The target is large ribosomal subunit protein bL12, from the Terrabacteria group.

Target sequence: MAITKDDIIKALEDMKLAELNELVKAIEDHFEVVAAAAVAAPAADGGATTGALTEVDVVLTDAGQSKVAVIKLVGQLTGKGLMDAKAVVEKLPAIIKAKVKPEEGEEIKGQLVAAGATVELK

Starting binder sequence: SMSVAQRVDIALNRIMRLQEALAKDKSEDAKMIKRILKRLGRLLDIVERLPPDSEPAIILITLIEMTYEVLYRKARRLN

Here is the predicted structure of the unmutated complex.
Amino acid sequence: MAITKDDIIKALEDMKLAELNELVKAIEDHFEVVAAAAVAAPAADGGATTGALTEVDVVLTDAGQSKVAVIKLVGQLTGKGLMDAKAVVEKLPAIIKAKVKPEEGEEIKGQLVAAGATVELK
Amino acid sequence: SMSVAQRVDIALNRIMRLQEALAKDKSEDAKMIKRILKRLGRLLDIVERLPPDSEPAIILITLIEMTYEVLYRKARRLN
């Protein structure tokens, strides 16, 4: 049985929103399994900062005009998914990294500023 | 032809714009569309965990794009 792209689009268009929601949920569940098989479990994000007394917090104060780039970078830096990172960027100011060495803080700030954000080290 | 990574960036921007356009719409259909859009965002996270430009990644981003197009058309009918 050959199913074309047009057949899929038509089937989706004919679905009620509740049915489409359940379909998208089923797709998510399926591809979570596929993704888990392709990569090892995520590294523990508890990245213990062996504490130095000279520490800074990286605080995002403004996302700028290039929110997609900032959202993706925040997701990478915090280990959050794109929608969770979007929620962070929508509720500023927010601490992106806490209690990091000043050199690491400056590097993270540089990345965020390059993406168009305004960042403070406190 | 665009890479999967470029298609993810485009899809995320589209999802965010439609979410913003529907932000003040309190109808039950708009609420459901916003819920589905959030699920599409989670699917984009899955795409990024798959090997770059792999067959599963291409299939999933294609499904996201087709679903978004359908959601956009349904959202336009809410006026």
């Amino acid at each position: 049985m050959a199913i074309t792209k047009d057949d899929i689009i038509k089937a989706l268009e004919d679905m009620k929103l509740a049915e489409l929601n359940e379909l998208v949920k089923a797709i998510e569940d399926h591809f979570e399994v596929v993704a888990a098989a392709a990569v090892a479990a995520p590294a523990a994000d508890g990245g213990a900062t062996t504490g130095a007394l000279t520490e800074v917090d990286v605080v995002l104060t403004d996302a700028g005009q290039s929110k997609v780039a900032v959202i993706k970078l925040v997701g990478q830096l915090t280990g959050k998914g794109l929608m969770d990172a979007k929620a962070v960027v929508e509720k500023l100011p927010a601490i992106i990294k806490a209690k990091v060495k000043p050199e690491e803080g400056e590097e993270i700030k540089g990345q965020l500023v390059a993406a168009g954000a305004t960042v403070e080290l406190k | 032809s665009m890479s999967v990574a470029q298609r993810v960036d485009i899809a995320l921007n589209r999802i965010m714009r439609l979410q913003e356009a529907l932000a003040k719409d309190k109808s039950e259909d708009a609420k459901m569309i916003k819920r589905i859009l959030k699920r599409l965002g989670r699917l984009l996270d899955i795409v990024e965990r798959l090997p770059p430009d792999s067959e599963p990644a291409i299939i999933l981003i294609t499904l996201i794009e087709m679903t978004y197009e359908v959601l956009y058309r349904k959202a336009r009918r809410l006026n």

All structures and outcomes here are computed rather than measured, with each change judged from a predicted model of the interface.

## Variant 1

In binder helix 2, Met32 packs on target Leu17 and Asn21, Arg39 bonds with target Asn21 and Glu28, and Asp45 hydrogen-bonds to the target's Leu82 backbone. Ile59, in helix 3, grazes target Phe31. After Met32Thr/Arg39Met/Asp45Met/Ile59Tyr, how does binding compare with the start?

It is predicted to be worse, so the start remains the working design. Thr32 keeps only Leu17, Met39 packs without polar bonds, Met45 moves to target Val68, Ala69 and Lys72, and Tyr59 finds no steady partner. Any of these could contribute.

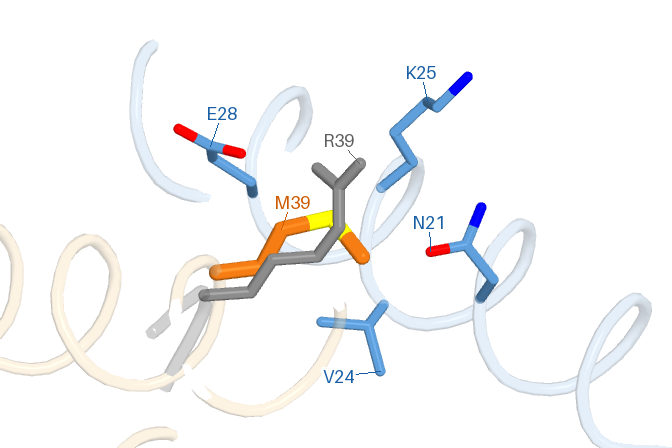
Arg39Met with target Asn21, Val24, Lys25 and Glu28; the old side chain is gray, the new one orange and target residues blue. These views use one predicted model apiece and draw its polar contacts as dashes; a bond that most other predictions lack is treated as absent in the text.

## Variant 2

Binder Gln19 (helix 1) and Thr67 (helix 3) only brush the target, Glu69 (helix 3) has no steady contact, and Asp45 lies against target Gly81 and Leu82. Does Gln19Trp/Asp45Ala/Thr67Ile/Glu69Tyr gain affinity?

Yes, predicted affinity improves, and this becomes the working design. Trp19, Ile67 and Tyr69 pack on target Met83, Val24 and Ile9 respectively, while Ala45 just grazes Leu82. Added hydrophobic contact plausibly helps, though no substitution can be singled out.

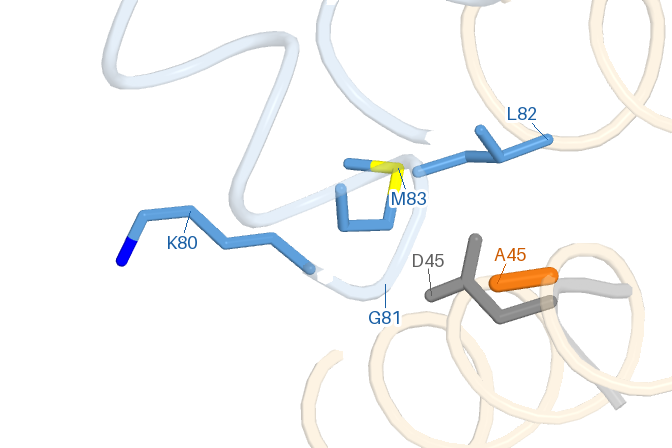
Asp45Ala beside target Lys80, Gly81, Leu82 and Met83.

## Variant 3

Binder Glu48, in helix 2, forms a salt bridge with target Lys72. Is Glu48Ile a good or bad idea for binding?

A good idea: modelled affinity rises, and the substitution is carried forward. Ile48 packs on target Lys72, Gln76 and Leu82, and binder Ala45 settles onto Leu82 too. Covering a leucine and the carbon stems of polar side chains seems worth more here than the charge pair.

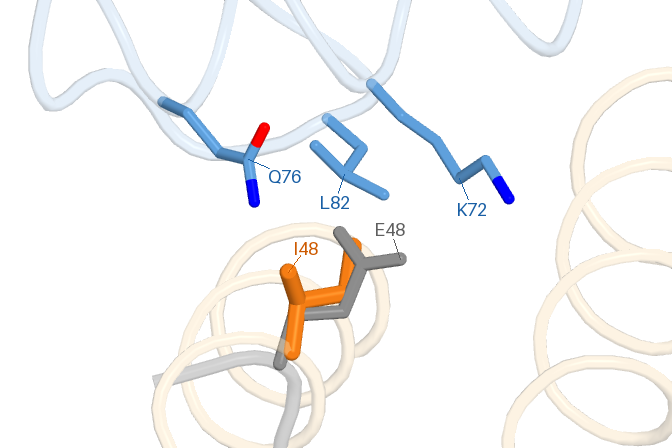
Glu48Ile with target Lys72, Gln76 and Leu82.

## Variant 4

Binder Arg42, in helix 2, packs on target Gly81 and Glu28 and forms a salt bridge with the latter. True or false: Arg42Met would cost some binding.

True, predicted binding falls, and Arg42 stays. Met42 still touches Glu28 but loses the salt bridge and Gly81, suggesting that arginine's reach and charge both count.

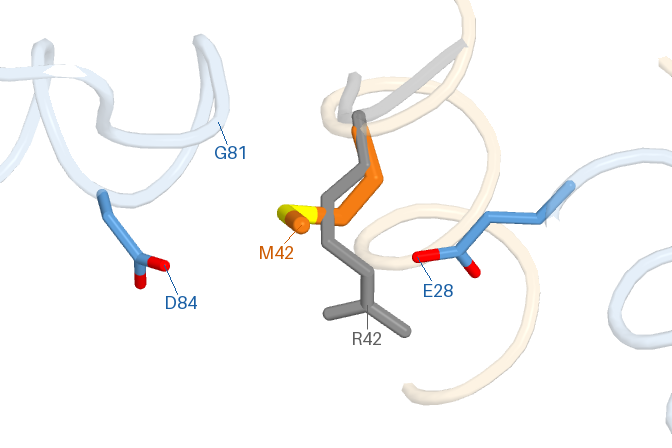
Arg42Met near target Glu28, Gly81 and Asp84.

## Variant 5

Binder Leu12 (helix 1) rests on target Leu82, and Leu63 (helix 3) on target Ile27. In helix 2, Ile36 covers target Leu17, Leu20 and Asn21, while Leu40 skims target Val24. How does Leu12Lys/Ile36Gln/Leu40Ile/Leu63Trp compare with the working design?

It is predicted to bind far worse and is discarded. The binder shifts on the target, and Lys12 has no steady contact. Gln36 hydrogen-bonds to the Leu17 backbone, Ile40 still skims Val24, and Trp63 adds target Ile8 and Leu12. Polar groups at hydrophobic sites, or tryptophan's bulk, may disturb the fit.

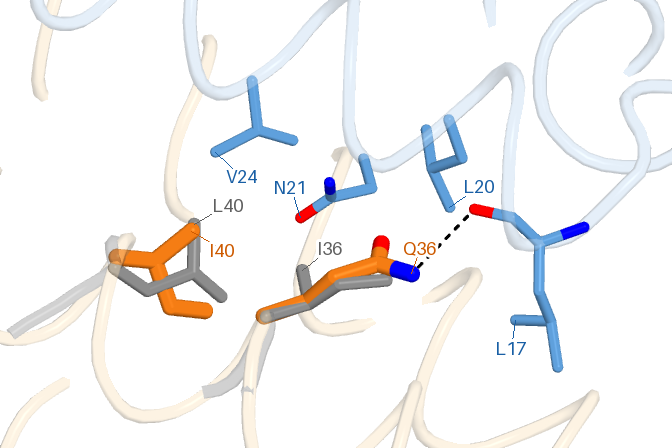
Ile36Gln and Leu40Ile with target Leu17, Leu20, Asn21 and Val24, the old binder laid onto the new pose.

## Variant 6

Binder Pro56, in helix 3, sits against target Val34. Is Pro56Gly a gain-of-affinity substitution?

No, computed affinity is about the same, and Pro56 stays. Gly56 leaves Val34 and only brushes target Phe31, so the proline's contact probably contributes little.

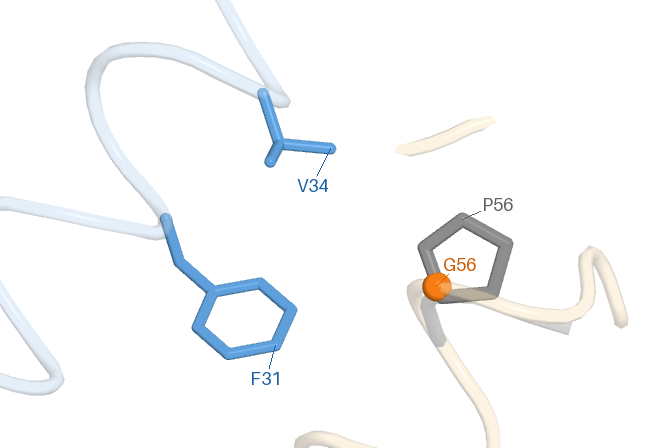
Pro56Gly near target Phe31 and Val34.

## Variant 7

Binder Met16 (helix 1) touches target Lys86, and Leu43 (helix 2) packs on target Val24, Ile27 and Glu28. Met16Ser/Leu43Trp: good idea or bad?

Bad; predicted binding drops, and neither is kept. Both new residues retain those partners, but binder Ile36 loses target Leu17, and binder Arg39 stops packing on target Asn21 and nears the like-charged Lys25. The large tryptophan may be displacing its neighbors, though serine's part is not isolated.

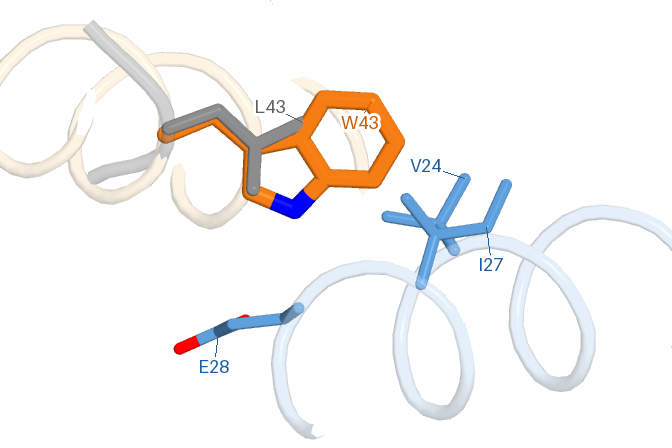
Leu43Trp with target Val24, Ile27 and Glu28.

## Variant 8

Binder Asp29, in helix 2, leans on target Leu17. True or false: Asp29Asn would weaken binding.

False; binding is predicted to hold about level, and the working design is unchanged. Asn29 makes the same contact, so the negative charge appears dispensable.

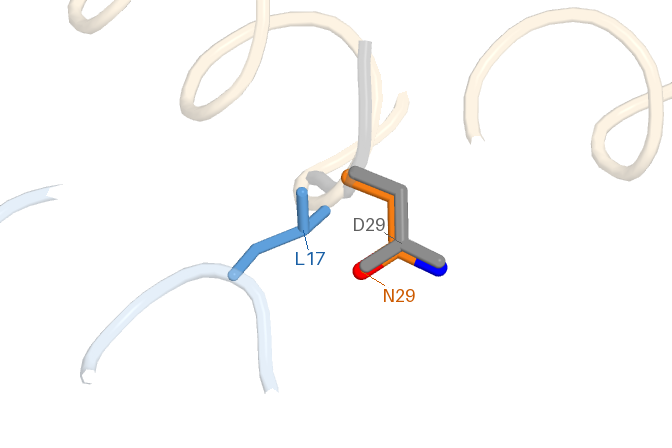
Asp29Asn beside target Leu17.

## Variant 9

Binder Asp29 touches target Leu17, Met32 covers target Leu17, Ala18 and Asn21, and Ala45 meets target Leu82. Val70, in helix 3, packs on target Leu12 and Glu13. Where does Asp29Tyr/Met32Leu/Ala45Tyr/Val70Phe leave binding?

Far weaker, by prediction, so it is set aside. Tyr29 keeps Leu17, Leu32 loses Asn21, and Phe70 adds target Ile9. Tyr45 hydrogen-bonds to the backbone of target Lys72 and Gln76, but the backbone hydrogen bond between binder Gly41 and target Leu82 disappears. Larger side chains may gain contacts while prying a close fit apart.

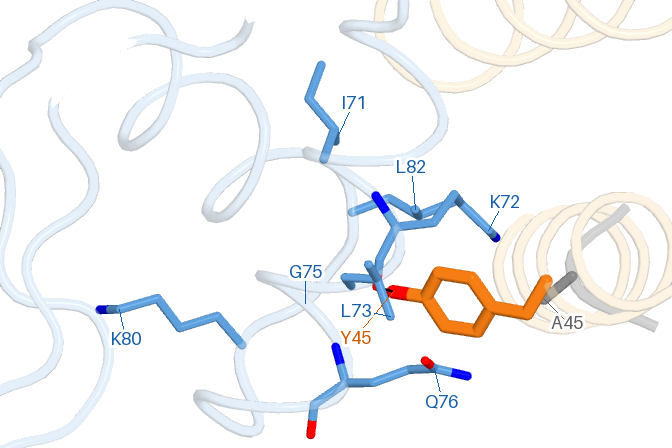
Ala45Tyr among target Lys72, Gln76, Lys80 and Leu82.

## Variant 10

Binder Ala45 packs on target Leu82, and Val70 on target Leu12 and Glu13. Does Ala45Glu/Val70Ser raise affinity?

No, predicted affinity falls sharply, and both are dropped. Glu45 and Ser70 hydrogen-bond to the backbones of Leu82 and Leu12 respectively. However, binder Gly41 again loses its backbone bond, and binder Lys38 loses its salt bridge with target Asp84. Both sites may prefer compact nonpolar residues.

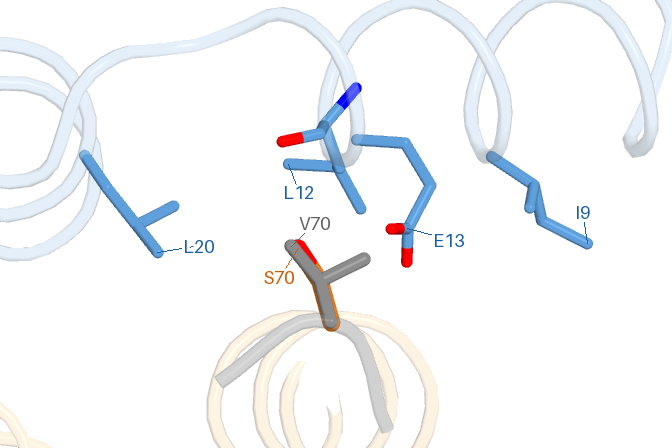
Val70Ser with target Ile9, Leu12, Glu13 and Leu20.

## Variant 11

Binder Arg49, at the end of helix 2, forms a salt bridge with target Glu32. Is Arg49Leu a good move or a bad one?

A bad one: modelled binding drops steeply, and Arg49 stays. Leu49 barely reaches target Ala35 and Val39, while binder Arg39 and Leu43 lose packing on target Asn21 and Val24 respectively. Removing a positive charge near an acidic surface may matter, but the lost bridge alone need not explain so large a fall.

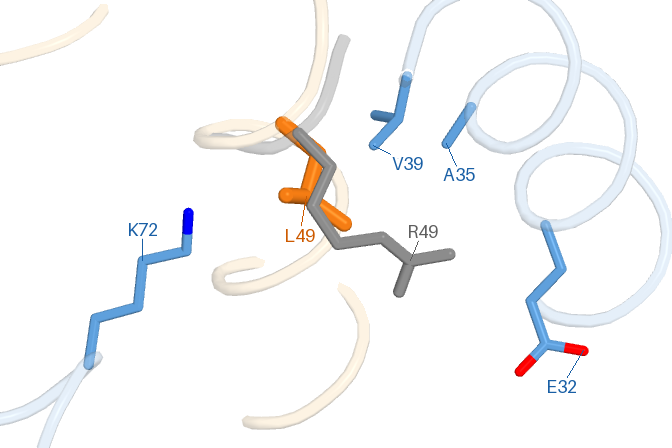
Arg49Leu near target Glu32, Ala35, Val39 and Lys72.

## Variant 12

Binder Asp29 contacts target Leu17, and Val70 contacts target Leu12 and Glu13. True or false: Asp29Trp/Val70Tyr would sacrifice some binding.

True, binding is predicted to weaken, and the variant is not kept. Both rings retain the old partners, but binder Tyr69 loses target Ile9, and binder Lys74 loses its hydrogen bond to the target's Glu13 backbone. A ring at 70 may crowd helix 3, although Trp29 could share the blame.

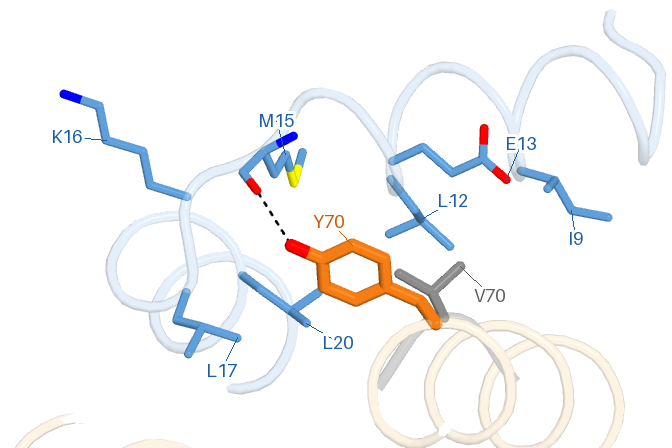
Val70Tyr among target Ile9, Leu12, Glu13 and Leu17.

## Variant 13

Binder Asp29 lies on target Leu17, and Tyr69 on target Ile9. Following Asp29Val/Tyr69Gly, how does binding compare?

It is comparable in the prediction, and the working design stands. Val29 hardly touches Leu17, Gly69 has no steady contact, and binder Ile67 gains target Leu20. Neither original contact looks essential, so Tyr69 may have mattered little in variant 2.

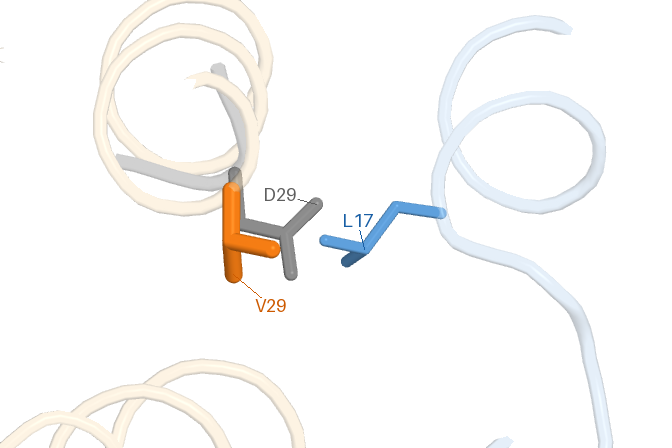
Asp29Val beside target Leu17.

## Variant 14

Binder Arg39 packs on target Asn21, Val24 and Lys25, with a hydrogen bond to Asn21 and a salt bridge to target Glu28. Is Arg39Phe a gain for affinity?

No, predicted affinity is essentially unchanged, and Arg39 stays. Phe39 keeps all the packing without either polar bond. Covering this surface seems to matter more than charge, which hints that the loss in variant 1 had other causes.

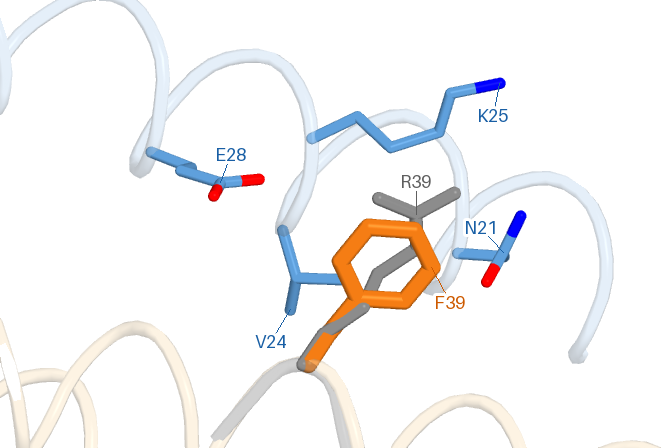
Arg39Phe with target Asn21, Val24, Lys25 and Glu28.

## Variant 15

Binder Glu20, in helix 1, pairs with target Lys86 but lies near the like-charged Glu90. Leu50, in the loop after helix 2, packs on target Val34 and Ala35. Glu20Asp/Leu50Arg: good or bad for binding?

Good; computed affinity rises, and this becomes the working design. Asp20 has the same charged neighbors, Arg50 only grazes Val34 and Ala35, and binder Lys74 gains target Leu20. Binder Arg49 even loses its bridge to target Glu32, so that bond is not indispensable. The contacts do not explain the gain.

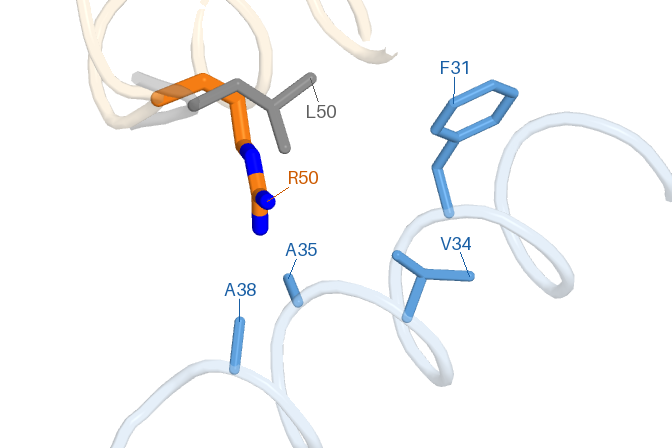
Leu50Arg near target Phe31, Val34, Ala35 and Ala38.

## Variant 16

Binder Asn13 (helix 1) and Leu40 brush target Val68 and Val24 respectively, and Arg42 pairs with target Glu28. Lys74, in helix 3, bonds to the backbone of target Glu13 and Met15 and packs on Leu17 and Leu20. True or false: Asn13His/Leu40Glu/Arg42Tyr/Lys74Ser would cost binding.

True, predicted binding declines, and none is kept. His13 and Glu40 have no steady contacts, Tyr42 trades the salt bridge for a hydrogen bond to target Glu32, and Ser74 barely reaches Leu17. Losing two long, positive side chains is a plausible cause.

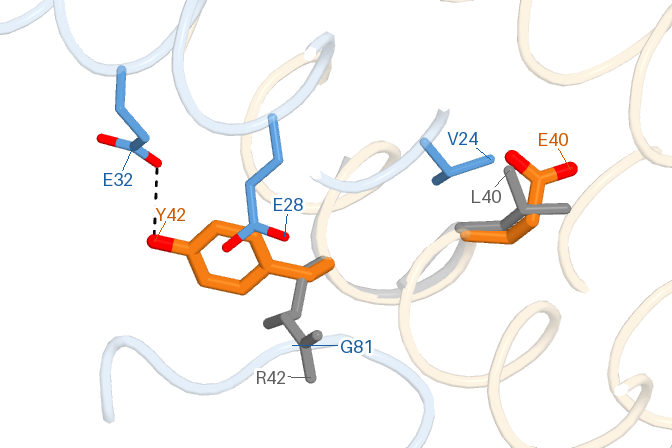
Arg42Tyr and Leu40Glu with target Val24, Glu28, Glu32 and Gly81.

## Variant 17

Binder Trp19 packs on target Met83, Arg42 on target Glu28 and Gly81, and Ala45 on target Leu82; Thr62, in helix 3, has no steady contact. How does Trp19Gln/Arg42Lys/Ala45Asp/Thr62Ser compare with the working design?

It is expected to bind far worse and is discarded. Gln19 and Lys42 only skim the target, Asp45 regains its bond to the Leu82 backbone, and Ser62 stays clear. Binder Asp20 and Lys38 lose their salt bridges to target Lys86 and Asp84. Undoing two substitutions from variant 2 may contribute, and lysine does not reproduce arginine's contacts.

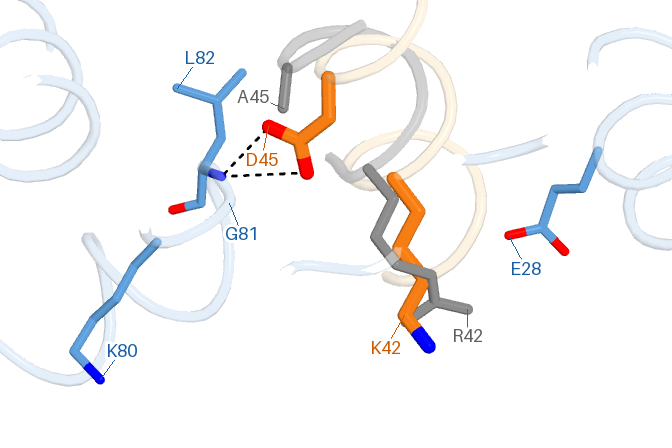
Ala45Asp and Arg42Lys with target Glu28, Lys80, Gly81 and Leu82.

## What the target wants

The best design is variant 15, carrying Gln19Trp/Glu20Asp/Asp45Ala/Glu48Ile/Leu50Arg/Thr67Ile/Glu69Tyr. It is predicted to bind far better than the start, with a confidently modelled interface.

Final sequence: SMSVAQRVDIALNRIMRLWDALAKDKSEDAKMIKRILKRLGRLLAIVIRRPPDSEPAIILITLIEMIYYVLYRKARRLN

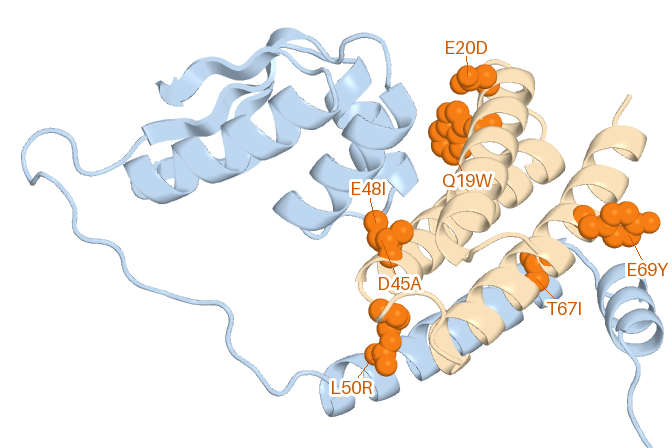
The final complex, with the target pale blue, the binder pale orange and side chains that differ from the start as orange spheres.

The predictions favor nonpolar coverage of two target regions. Around target Leu82 and Met83, binder Ile48 has the clearest support, alongside Leu12, Trp19 and a small Ala45 that leaves Gly41 its backbone bond. Along target Leu12, Leu17, Leu20, Val24 and Ile27, they favor aliphatic residues such as binder Ile36, Leu43, Leu63, Ile67 and Val70, though that evidence comes from combined substitutions.

They also favor arginine at binder positions 42 and 49, near target Glu28 and Glu32, and probably Lys74 against the target backbone. Binder position 39 accepts arginine or phenylalanine, 56 and 69 tolerate glycine, and 29 takes asparagine or valine. The changes to avoid, by these predictions, are replacing Arg42 or Arg49 and putting bulky rings or polar groups into snug nonpolar sites, especially 45 and 70.